Designing a minibinder against a CPCC domain

A surface that mixes aromatic rings with acidic and basic side chains poses a double problem: a binder must cover the nonpolar faces without burying charges that lack partners. This site on the cysteine-rich CPCC domain-containing protein from Halovulum marinum presented such a mixture. All structures and effects on binding described here were computed, and none was tested experimentally.

Target sequence: MEQVPGHAGKLYWKLGERFLCPCCHLPTLTFREGYDCCAVCWWEDDGQDAADAGEVRGGPNHRYSLTRARQNFRDHLDMYDTGQGIRVVREPSPARLSLLAHVRRLVQGEIPVDVGELENVMRACR

Starting 71-residue binder: MEVTEKAAEILEELVEKYGKHREAVLAIIEFEEENPEFAEKYDELLKKSKNQKEAIKKFAEYLREYLKKNR

Modelled complex:
Amino acid sequence: MEQVPGHAGKLYWKLGERFLCPCCHLPTLTFREGYDCCAVCWWEDDGQDAADAGEVRGGPNHRYSLTRARQNFRDHLDMYDTGQGIRVVREPSPARLSLLAHVRRLVQGEIPVDVGELENVMRACR
Amino acid sequence: MEVTEKAAEILEELVEKYGKHREAVLAIIEFEEENPEFAEKYDELLKKSKNQKEAIKKFAEYLREYLKKNR
């Protein structure tokens, strides 16, 4: 895992060719600060991170601060309050259920993070 | 209007007029699921882009060029 420079003196974590999502901390993002949508937690990366995690910006993540999104991810693997998410998270496809099963093993420490394997499971959700 | 031209127009409108990146990504996912000849194309373009808006616009342009070549 390596750290790379971002805008305004920020440092971002990268594993392989993917940046860590600030919400779920998995290597899901193609870039930081460019509104990439995390395929796991569905956080839209507006550049929020530790320094402003408590802010509710009201932009693409609406009423959610990064802090609240992180808690939701810890509880049920997406950024949304229970029952309030987009259809993808409220009515998960078989492919998304497989992704979440993979993610659950990752967060429980049962398997290590492999970017290629994660990419394959995320791509299947497409 | 071809299905691919209509899709390109909708994607551009979502991001240019409304800034709705997540909605555009969801629409692309559905489009590629329904049209397997485009599978993985958005992911390729995303990796060559600096931000989501650029990626979505590249995808829309790809759809239009596809029409020109596959009439």
């Amino acid at each position: 895992m390596e750290q790379v420079p971002g805008h305004a003196g920020k440092l971002y974590w990268k594993l392989g060719e993917r940046f860590l999502c600030p919400c779920c901390h998995l290597p899901t993002l193609t870039f930081r600060e460019g509104y990439d949508c995390c395929a796991v937690c569905w956080w839209e990366d507006d550049g929020q991170d530790a320094a402003d995690a408590g802010e509710v910006r009201g932009g693409p993540n609406h009423r959610y601060s990064l802090t609240r999104a992180r808690q939701n991810f810890r509880d049920h693997l997406d950024m949304y309050d229970t029952g309030q998410g987009i259809r993808v998270v409220r009515e998960p496809s078989p492919a998304r259920l497989s992704l979440l099963a993979h993610v659950r093993r990752l967060v429980q420490g049962e398997i290590p993070v492999d970017v290629g394997e994660l990419e394959n499971v995320m791509r299947a959700c497409r | 209007m071809e299905v691919t031209e209509k899709a390109a127009e909708i994607l551009e409108e979502l991001v240019e007029k409304y800034g709705k990146h997540r909605e555009a990504v969801l629409a692309i996912i559905e489009f590629e699921e329904e049209n397997p000849e485009f599978a993985e194309k958005y992911d390729e373009l995303l990796k060559k882009s600096k931000n989501q808006k650029e990626a979505i616009k590249k995808f829309a342009e790809y759809l239009r060029e596809y029409l020109k070549k596959n009439r």

On the binder's second helix, H21 and R22 both engaged target E44, L26 lay against target W42, and I29 met target R126. The third helix faced target T30, F31, R18 and R123, while N51 and Q52, at the entry to the fourth, met target G34. Each variant was made from and compared with the reference, the best design up to that point. Residues belong to the binder unless marked as the target's.

I29Q+N51I ranked far lower than the starting design. I29 had rested against target R126 and loop residue N51 against target G34. The first site became polar and the second hydrophobic, but the model found no reliable binding arrangement to show which mattered.

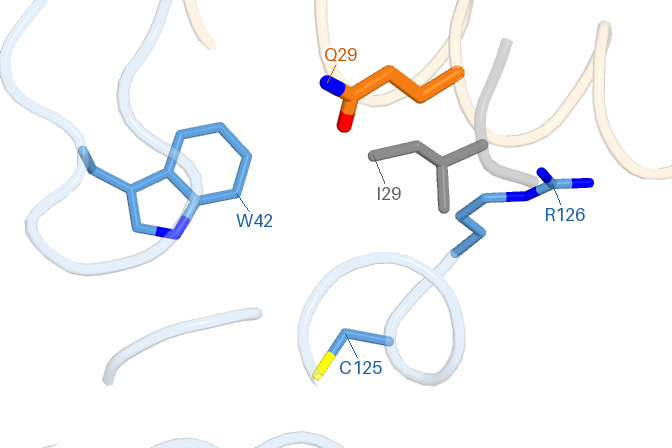
I29Q near target W42, C125 and R126, with the old side chain gray, the new one orange and target residues blue. Here and below, any dashes link polar atoms that lie close in one sampled model; the text counts only contacts that most of the models share.

With E32A+E40R+D43M, predicted affinity decreased sharply. E32 had no stable contact, but E40 had touched target R123 and D43 had formed a salt bridge with target R18. The new placement was uncertain, though removing three acids and adding a base plausibly suited this arginine-bearing surface poorly.

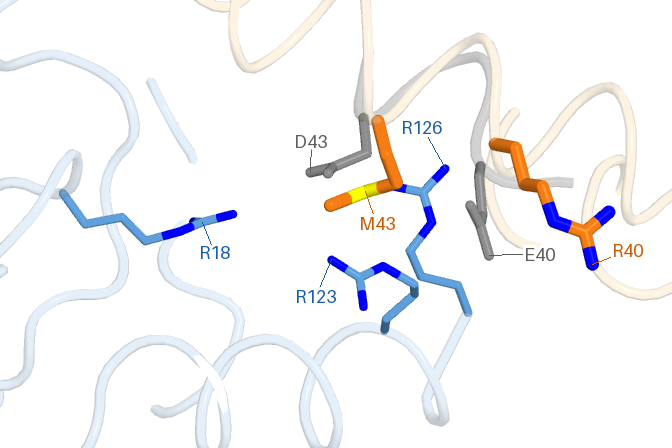
D43M and E40R overlaid on the earlier pose, with target R18, R123 and R126.

L26M+Y42I was much less likely to bind, by the model. Flexible methionine replaced the branched leucine against target W42, and binder Y42, which only grazed target R126, lost its ring. No dependable complex emerged to separate these effects.

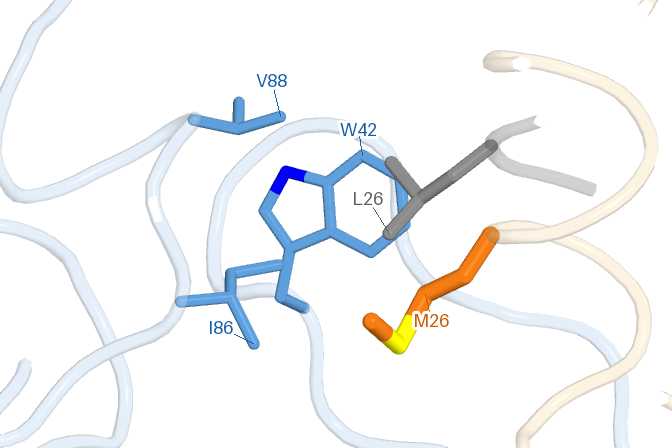
L26M superimposed on the earlier pose, with target W42, I86 and V88.

L26K+A27K was expected to reduce affinity greatly. A27 had no consistent partner, whereas L26 had covered part of target W42. Burying lysine's charge there could be costly, although the variant could not be placed with confidence.

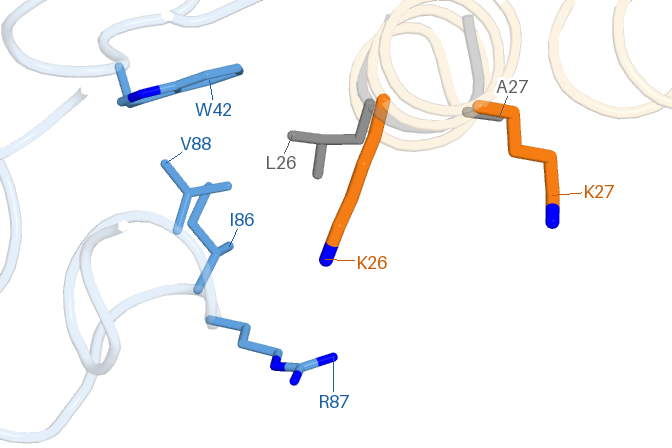
L26K and A27K overlaid on the earlier pose, near target W42, I86, R87 and V88.

I10L+Q52M ranked higher and became the reference. Position 10, on the first helix, made no lasting contact before or after. M52 kept the backbone hydrogen bond to target G34, gave up glutamine's bond to the target Y35 backbone, and lay against target Y35 and D36. Elsewhere, V25 gained contact with target W42, and H21 and R22 engaged target E44 further. Improved packing may explain the gain, though neither substitution was tested alone.

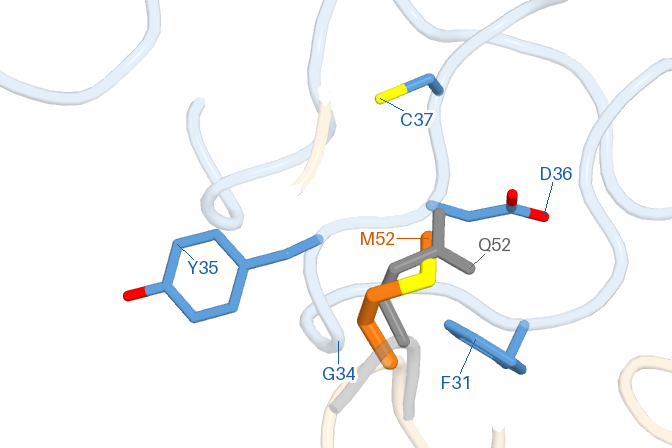
Q52M among target F31, G34, Y35, D36 and C37.

Predicted affinity increased with K6E+A39I, and both substitutions were carried forward. Position 6 had no steady partner in either form. On the third helix, I39 reached target R123 and R126 as alanine had not, adding a backbone hydrogen bond to the latter. Arginine's hydrocarbon stem can support such packing while its tip pairs with acids. Indeed, E32 now paired with target R126, and D43 switched from target R18 to R123. E40 lost its contact, and K47 no longer sat near the like-charged target R18.

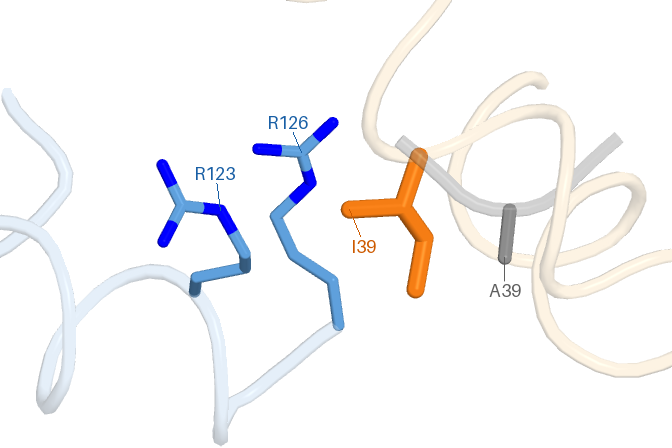
A39I beside target R123 and R126.

I29R+M52V ranked far below this reference. R29 put positive charge near target R126, suggesting repulsion. V52 kept methionine's contacts and added target F31. Although E40 gained a salt bridge to target R123, I39 and D43 lost that residue, and V25 lost target W42.

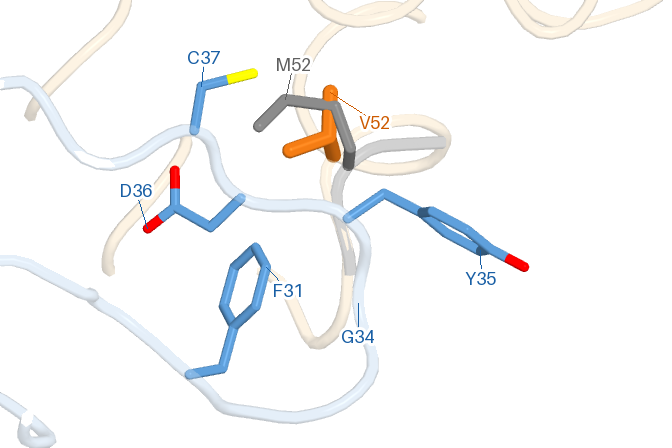
M52V with target F31, G34, Y35, D36 and C37.

The model judged H21S+L26K much less likely to bind and left its position unresolved. Serine was probably too short to reproduce histidine's contact with target Y35 and hydrogen bond to target E44, while lysine again replaced the leucine beside target W42.

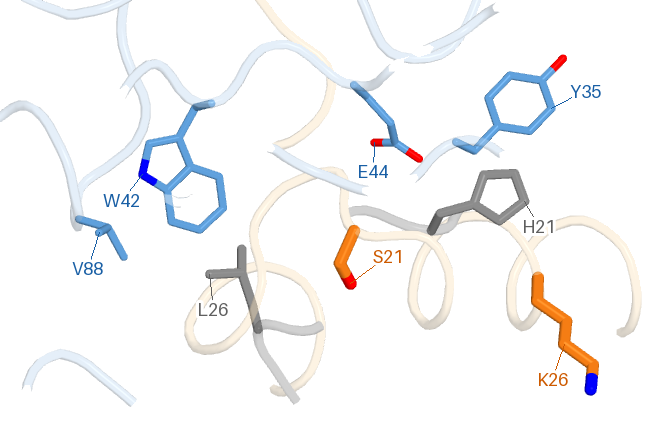
H21S and L26K with target Y35, W42, E44 and V88.

L26F+S49D brought a large decrease in predicted affinity. Phenylalanine may have been too bulky for leucine's place against target W42, and aspartate added charge where S49 had brushed target F31. Without a trustworthy structure, both explanations remained tentative.

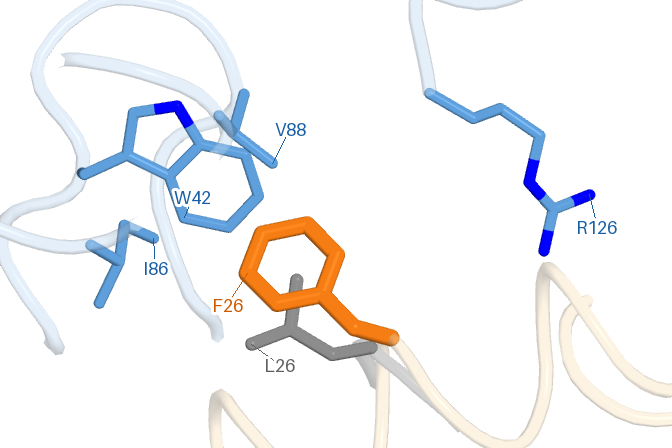
L26F near target W42, I86, V88 and R126.

L26E+D43S ranked far lower. It charged a nonpolar contact with target W42 and removed the carboxylate that by now bridged target R123 and R126. Either could account for the model's failure to settle on a complex.

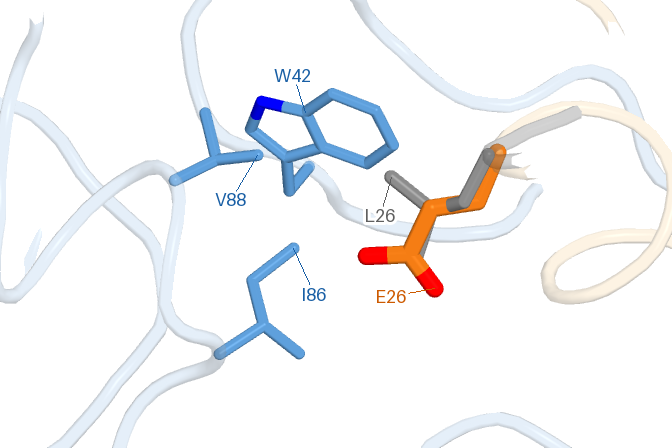
L26E laid over the earlier pose, with target W42, I86 and V88.

E32Q+K50A+M52F was expected to reduce affinity substantially. Neutral glutamine could not preserve E32's salt bridge to target R126, and a rigid ring replaced the adaptable methionine against target Y35 and D36. K50 had only skimmed target F31 and G34. The new contacts could not be assigned reliably.

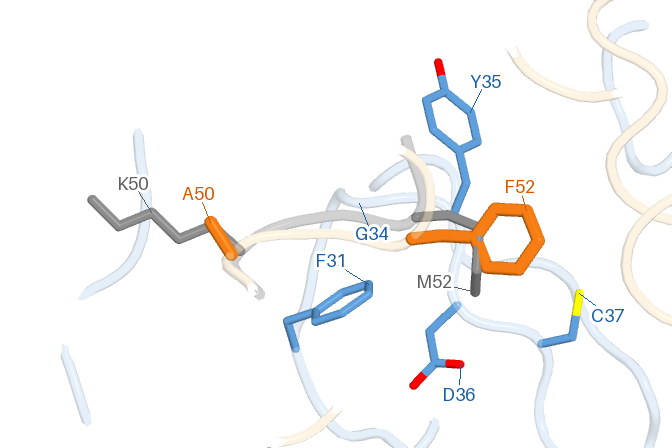
M52F and K50A superimposed on the earlier pose, with target F31, G34, Y35 and D36.

A27L+I29M+E61K was more likely to bind, by the model, and became the reference. Position 29 exchanged contact with target R126 for target W42, joining V25 and L26 around the indole ring, while R22 lost contact with target I86. Methionine's flexible reach offers a plausible explanation. Positions 27 and 61 had no stable target contacts before or after, but could have contributed through the binder's fold.

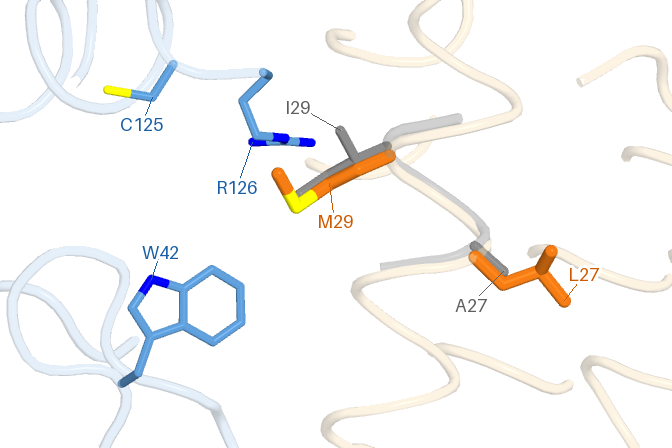
I29M and A27L with target W42, C125 and R126.

Predicted affinity fell steeply with V25L+L46F. V25 had fitted against target W42, and L46 against target T30 and F31. Both stayed hydrophobic but grew, so crowding is a possible cause, although no convincing complex was available to check it.

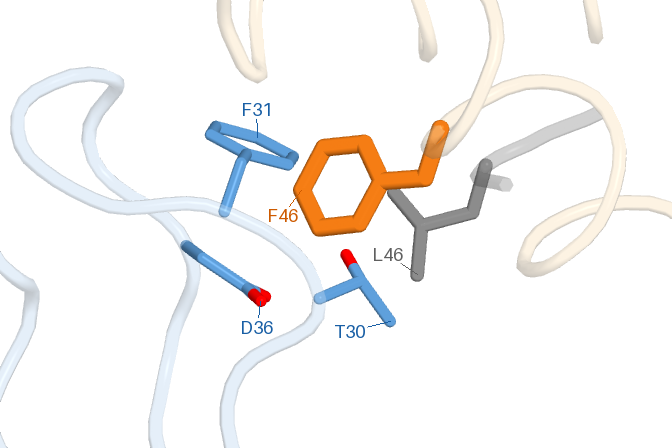
L46F beside target T30, F31 and D36.

H21Y+I39W+K50I ranked much lower. Y21 still touched target Y35 and E44 but lacked histidine's hydrogen bond, while W39 and I50 kept their predecessors' neighbors. The salt bridges from E32 to target R126 and from D43 to target R123 disappeared, though E40 gained one to the latter. Retained packing apparently could not offset the disturbed polar contacts.

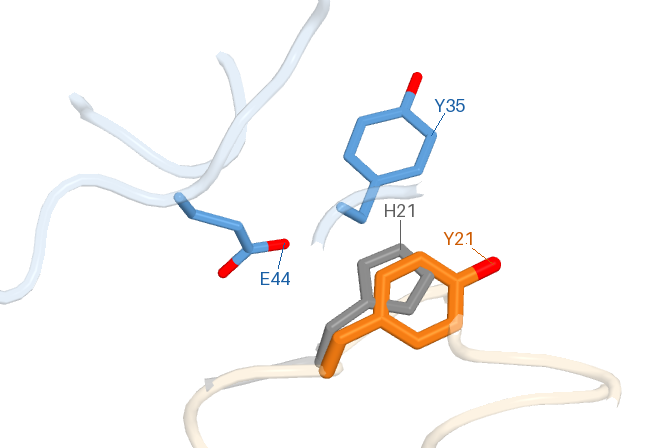
H21Y with target Y35 and E44.

E32A+E40W+K50Q made binding far less likely in the model, which gave no secure placement. Alanine removed the acid paired with target R126, a plausible cost. E40 and K50 had made only glancing contacts, the former with target R123 and the latter with target F31 and G34.

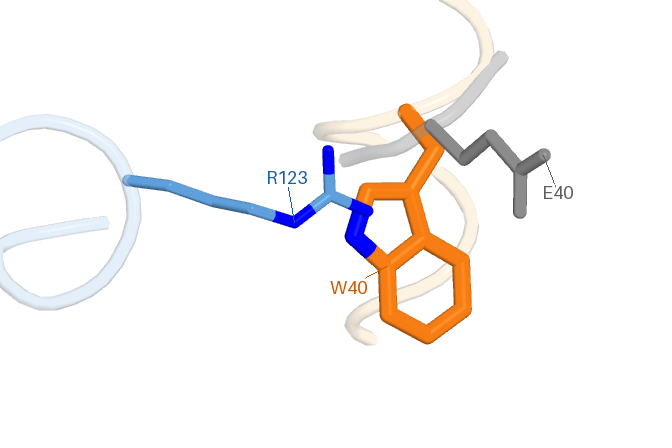
E40W overlaid on the earlier pose beside target R123.

H21K+I39D was expected to reduce affinity markedly. The binder adopted a different pose, with K21 forming a salt bridge to target E44 and D39 pairing with target R63. The packing of H21 against target Y35 and of I39 against target R123 and R126 was gone. New ion pairs therefore did not guarantee a better prediction.

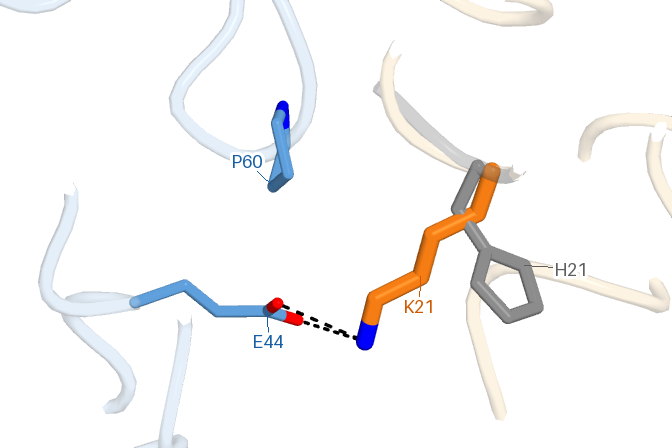
H21K near target E44 and P60, with the old binder laid onto the new pose.

S49P+N51L ranked far below the reference. These loop residues had lightly touched target F31 and rested on target G34, respectively. Proline restricts the backbone and asparagine often suits turns, so the loop leading into M52 may have been distorted, but the modeled complex was too uncertain to tell.

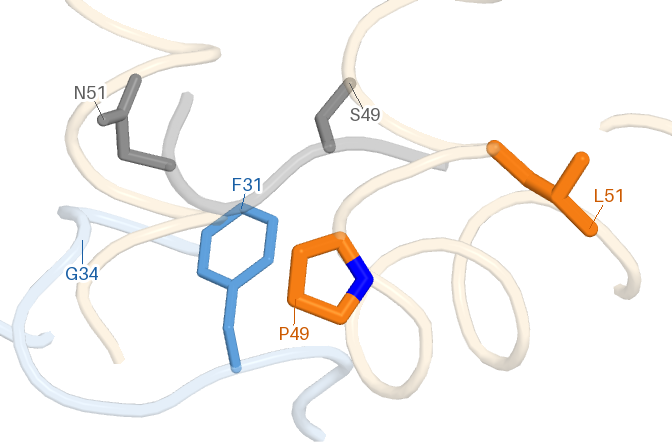
N51L and S49P superimposed on the earlier pose, with target F31 and G34.

For R22F+V25I+L46K, predicted affinity decreased greatly. F22 touched target W42 and I86 but could not replace arginine's salt bridge to target E44 or its hydrogen bonds to target N61, Y80 and the backbones of target W42 and P60. Positions 25 and 29 also lost target W42. K46 retained leucine's contacts and paired with target D36, apparently too little compensation.

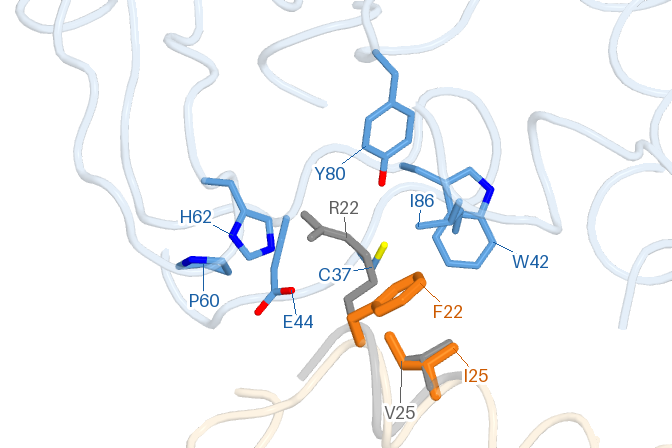
R22F and V25I among target C37, W42, E44, P60, Y80 and I86.

L46H+S49N was much less likely to bind, according to the model. H46 stayed against target T30 and F31 and added a hydrogen bond to target D36, while position 49 lost its faint contact. These local changes do not readily explain the result, though I39's separation from target R123 and R126 may have contributed.

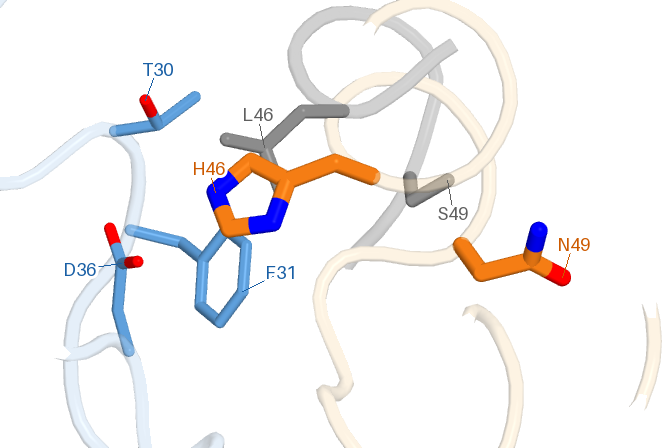
L46H and S49N with target T30, F31 and D36.

The best design overall combined K6E+I10L+A27L+I29M+A39I+Q52M+E61K. It ranked far higher than the start, and its interface was predicted with confidence.

Final sequence: MEVTEEAAELLEELVEKYGKHREAVLLIMEFEEENPEFIEKYDELLKKSKNMKEAIKKFAKYLREYLKKNR

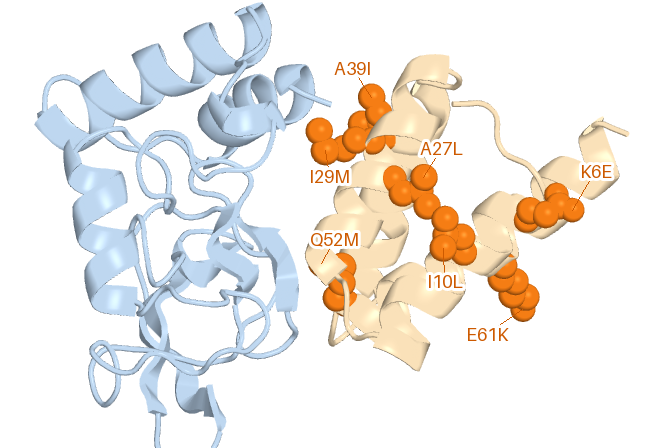
The final complex, with the target pale blue, the binder pale orange and side chains that differ from the start as orange spheres.

Because substitutions always came in groups, preferences at single positions remain inferences. The predictions favored H21 and R22 as hydrogen-bonding partners for target E44 and its surroundings, and moderately sized nonpolar side chains, V25, L26 and M29, around target W42. At target R123 and R126, they favored hydrophobic I39 flanked by acidic E32 and D43. L46 against target T30 and F31, N51 against target G34, and flexible M52 along target G34, Y35 and D36 completed the interface.

By the same predictions, a binder should avoid charge at position 26, added positive charge near the target arginines, and loss of the acids that pair with them. Aromatic replacements at positions 21, 22, 26, 39, 46 and 52 appeared only in much lower-ranked variants. The model preferred closely fitted aliphatic packing that left the neighboring hydrogen bonds and salt bridges intact.